Interviewer: The target is the bacterial molecular chaperone TorD.

Target sequence: MAISTDTLLCLQSIANVLHKVLLDLPTAELVEHFTLSDIATQWPRLTHRQRESMALNKLSDYLKHWDGSREQLIALQLDYGQLFNGPGTPVAPPWGSVYQSASGLLNGSSTQDLLTFYQQHGLQIHFDRNEPVDHLGLICVVIAYLLDKMATDNREQYSPILQRLLTDHVQPWVQRCLSLAEEHAQTGYYLGLSLLASEYFRYLQAVSNELDDSDA

Starting minibinder: MSDSELLKRLFLLQIIIVIISKREAASGDEGHIAAYKENKRQLDVIEARAKAKGRDISASLEFKNKLL

All structures and binding effects here are computed, and it would take experiments to confirm them.

What happens with I16→Q, in the binder's first helix?

Designer: I16 rests against the target's F34 and S37. The mutant is far less likely to bind, by the model. It docks differently, with Q16 touching target L9 and C10 and hydrogen bonding to S13 and the C10 backbone. A polar amide probably suits the original spot beside F34 poorly.

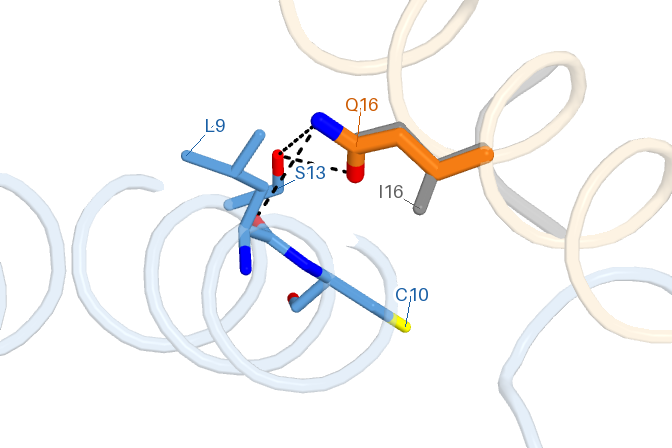
I16→Q, with the old binder overlaid on the new pose, the old side chain gray, the new one orange, and target L9, C10 and S13 blue. The close-ups each come from a single predicted structure, whose polar contacts are dashed; a bond that most other predictions lack is treated as absent in the text.

Interviewer: What about K53→F, in the second helix?

Designer: K53 forms a salt bridge with target D6. Predicted affinity is about the same, so the parent sequence stays. Phenylalanine finds no lasting contact, and the bridge may be dispensable because binder R49 also pairs with D6.

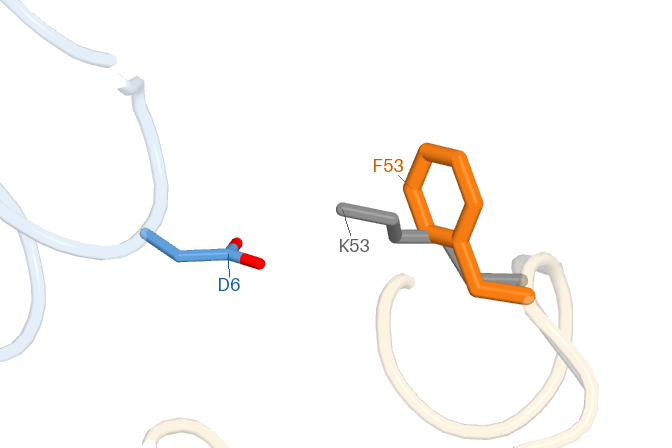
K53→F, shown with target D6.

Interviewer: And E24→D, in the first helix?

Designer: Binder E24 pairs with target K20, close to the like charge of the target's own D24. This change is expected to hurt badly. The shorter acid keeps both relationships, so its own contacts don't explain the result. Elsewhere, binder R9 loses its hold on target P44 and the W43 backbone, which suggests the helix shifts.

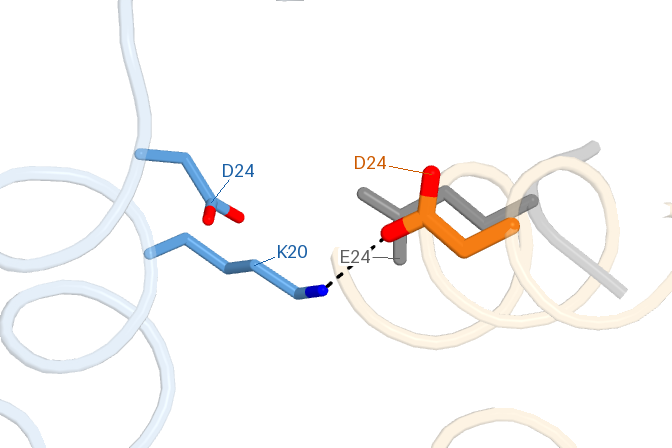
E24→D on the binder, with target K20 and D24.

Interviewer: How does R41→K fare?

Designer: R41, in the binder's second helix, makes a salt bridge to target D148. The mutant is expected to be a much weaker binder. Lysine keeps the charge but holds no steady contact, so arginine's longer reach and broader charged tip appear to matter.

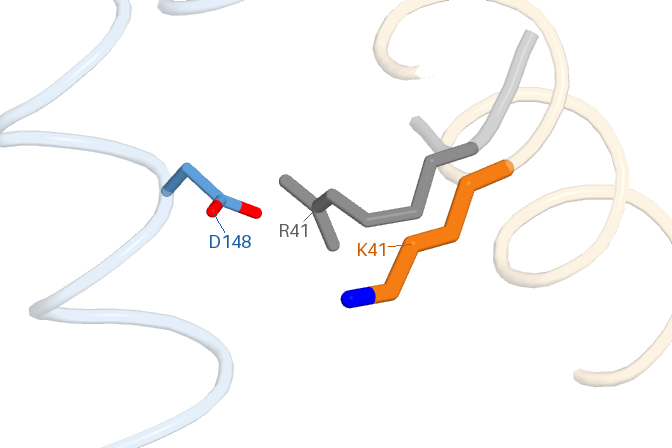
R41→K, shown with target D148.

Interviewer: Further along that helix, what does R49→S do?

Designer: R49 lies against target T5 and pairs with D6. Predicted affinity is far lower with serine. It reaches neither residue, probably removing an anchor near the target's N-terminus.

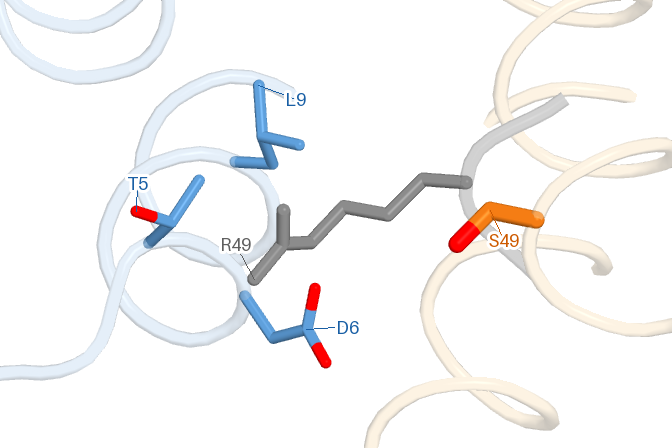
R49→S, with target T5, D6 and L9.

Interviewer: What about Q42→R?

Designer: Binder Q42, also in the second helix, touches target Q12 and hydrogen bonds to it and to N16. By the model, the mutant is less likely to bind. Arginine still touches Q12 and gains a salt bridge to target D148, but those hydrogen bonds go, and binder Q14 switches from target N16 to S13. The new charge pair apparently cannot replace that polar network.

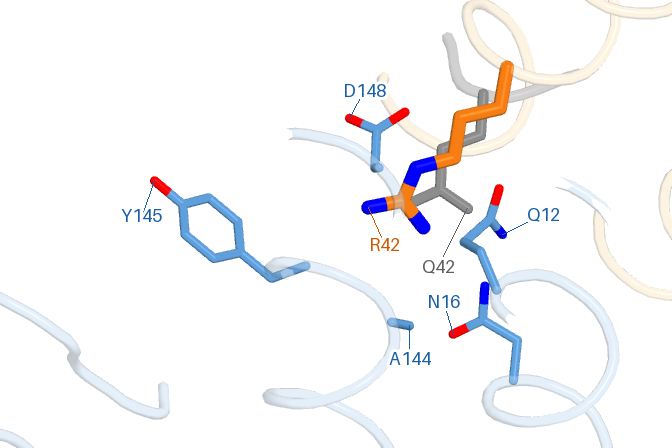
Q42→R, with target Q12, N16, A144, Y145 and D148.

Interviewer: Back in the first helix, how does L13→V do?

Designer: L13 nestles among target S13, I14, V17, I39, W43 and P44. The change is expected to hurt. Valine touches only S13, and seems too short to fill this largely hydrophobic pocket.

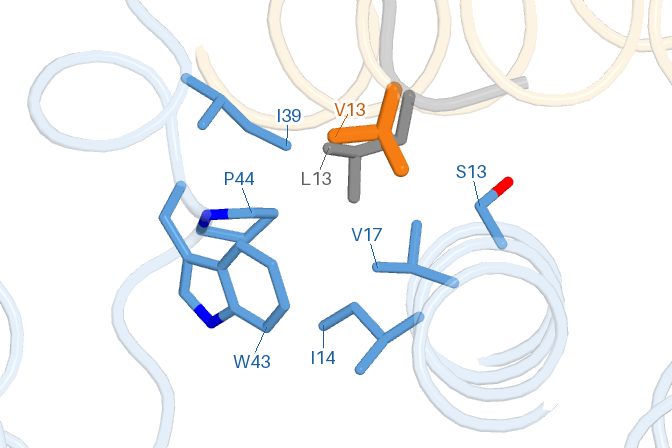
L13→V, with target S13, I14, V17, I39, W43 and P44.

Interviewer: And I17→L, a turn away?

Designer: I17 sits against target N16 and V17. Predicted affinity is lower. Leucine keeps those neighbors and adds S13, but binder L13 loses target I14 and V17, and binder Q14 trades N16 for S13. The different branching may nudge nearby side chains out of place.

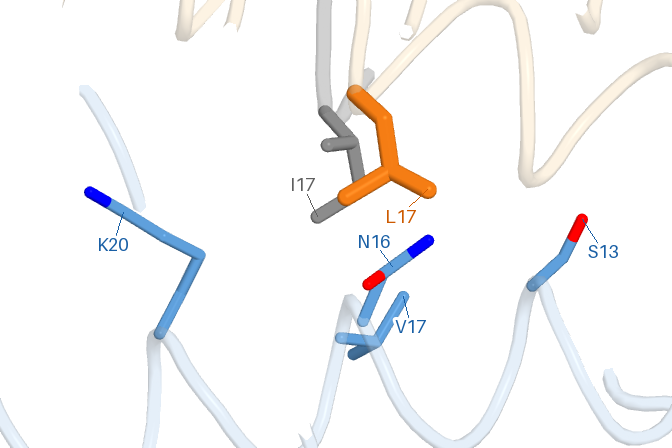
I17→L, with target S13, N16, V17 and K20.

Interviewer: What does Q42→N do?

Designer: The parent's glutamine hydrogen bonds to target Q12 and N16. This mutant is expected to be a weaker binder. Asparagine bonds to target D148 instead, and binder Q14 again leaves N16. Taken with the arginine result, this suggests the site needs both an amide and glutamine's length.

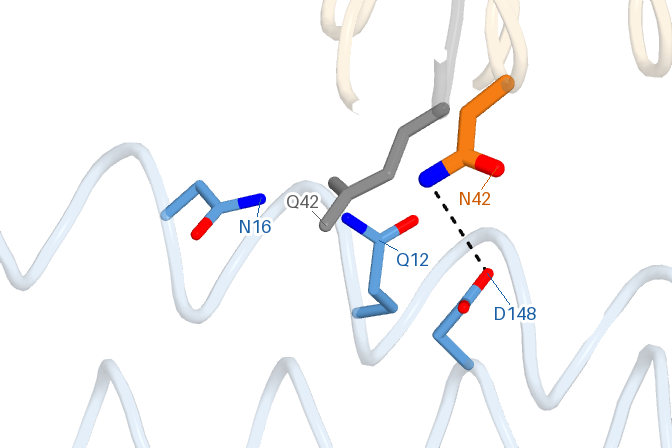
Q42→N, with target Q12, N16 and D148.

Interviewer: What about F63→Y, in the third helix?

Designer: F63 leans on target L36 and S37. The mutant is more likely to bind, by the model, and becomes the parent sequence. Tyrosine hydrogen bonds to target H33, so the gain plausibly comes from giving the ring a hydroxyl with a partner in reach.

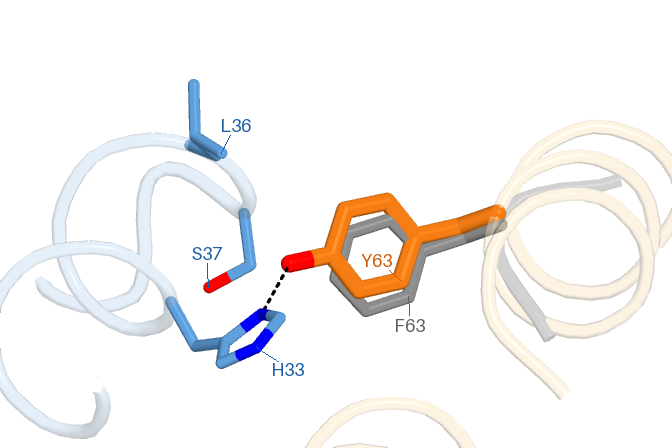
F63→Y, with target H33, L36 and S37.

Interviewer: How does L13→V fare on this parent?

Designer: L13 still occupies the pocket running from target S13, I14 and V17 to I39, W43 and P44. Predicted affinity is again lower. Valine keeps only S13, and although binder I16 picks up target S37, the underfilled pocket seems to remain costly.

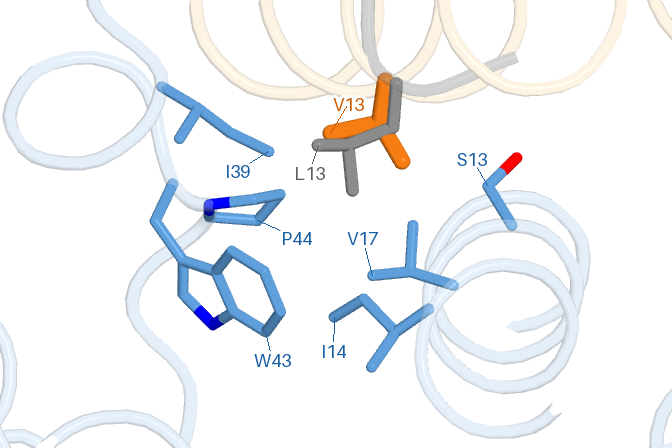
L13→V, with the target's S13, I14, V17, I39, W43 and P44.

Interviewer: And L13→Y?

Designer: That replaces the same pocket-filling leucine, and it is expected to hurt severely. No reliable binding arrangement emerges, so there are no new contacts to describe. Tyrosine may be too bulky or too polar, where valine is too small.

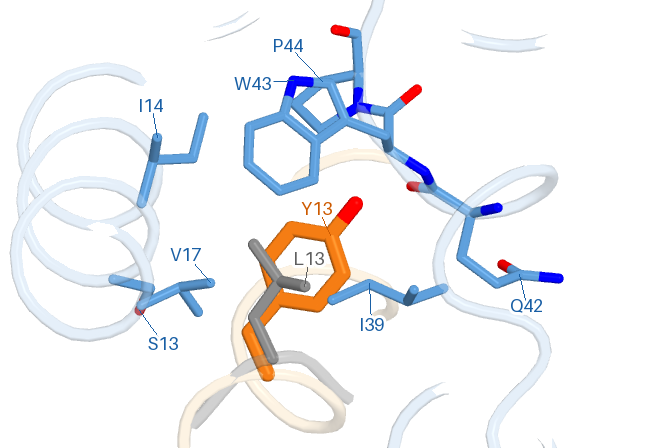
L13→Y, with target S13, I14, V17, I39, Q42, W43 and P44.

Interviewer: What happens with L67→Y, near the binder's C-terminus?

Designer: L67, in the third helix, only grazes target H33. The mutant is expected to be a stronger binder, and Y67 joins Y63 in the parent sequence. The new ring lies against target H33 and L36, while binder Y63 gains a hydrogen bond to the H33 backbone. The larger side chain probably covers surface that leucine could hardly reach.

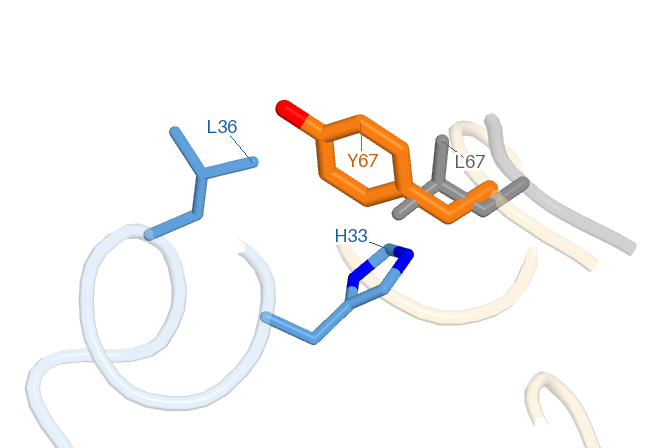
L67→Y, with target H33 and L36.

Interviewer: What about L10→G, in the first helix?

Designer: L10 contacts target L9 and C10, and its backbone hydrogen bonds to S13. Predicted affinity is higher, so this change is carried forward too. Glycine keeps only the backbone bond. Binder D3, previously near the like charge of target D6, now fits against S4 and D6 and hydrogen bonds to T7, while binder L6 and K53 lose contact with D6. Glycine usually destabilizes a helix, but removing the side chain may let this end settle better against the target.

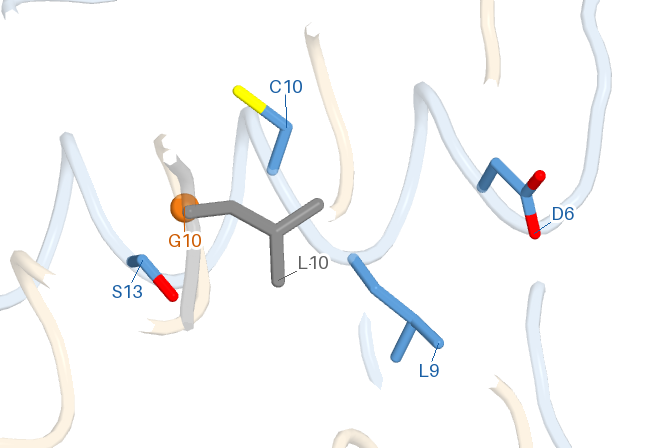
L10→G, with target D6, L9, C10 and S13.

Interviewer: And R55→V, in the loop after the second helix?

Designer: In this parent, R55 forms a salt bridge with target D6. The mutant is about as likely to bind, by the model, so arginine stays. Valine makes no stable contact, but binder K53 resumes its bridge to D6, which may compensate.

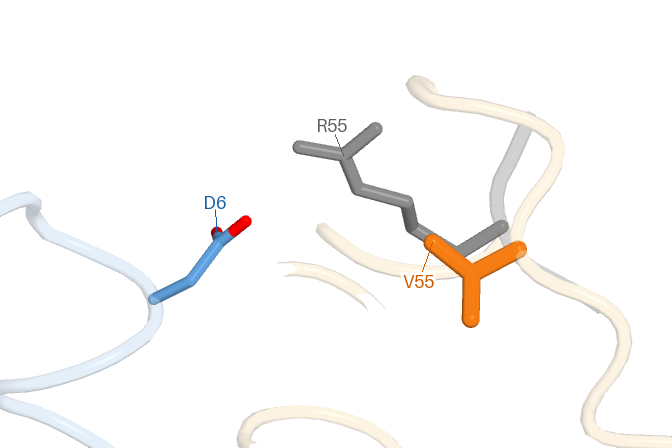
R55→V, shown with target D6.

Interviewer: Which sequence comes out best overall?

Designer: The one carrying L10→G/F63→Y/L67→Y, whose predicted affinity is far higher than the starting sequence's.

Its sequence: MSDSELLKRGFLLQIIIVIISKREAASGDEGHIAAYKENKRQLDVIEARAKAKGRDISASLEYKNKYL

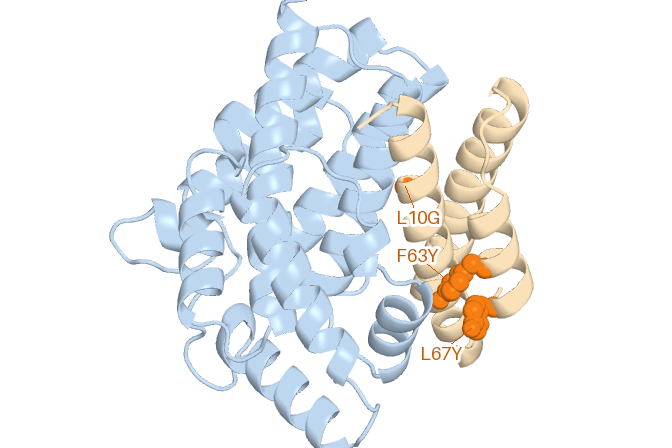
The final complex, with the target pale blue, the binder pale orange, and the changed residues as orange spheres.

Interviewer: So what does this target want from a binder?

Designer: The predictions favor a first helix with closely fitted hydrophobic side chains: leucine at 13 in the pocket around target I14, V17 and W43, isoleucine at 16 beside F34, and isoleucine at 17 against N16 and V17. On that helix, glycine is preferred to leucine at 10, and glutamate to aspartate at 24.

On the second helix, they favor long polar side chains, with R41 reaching target D148, R49 reaching D6, and Q42 bonding to Q12 and N16. On the third, they favor tyrosines at 63 and 67 around target H33 and L36. Binder K53 and R55 each tolerate the replacement tried.

They disfavor a polar amide at binder position 16, a smaller or much bulkier residue at 13, and shorter side chains at 41 and 49. Even swaps that preserve charge or size can lower predicted affinity, so reach and shape seem to count as much as chemical class.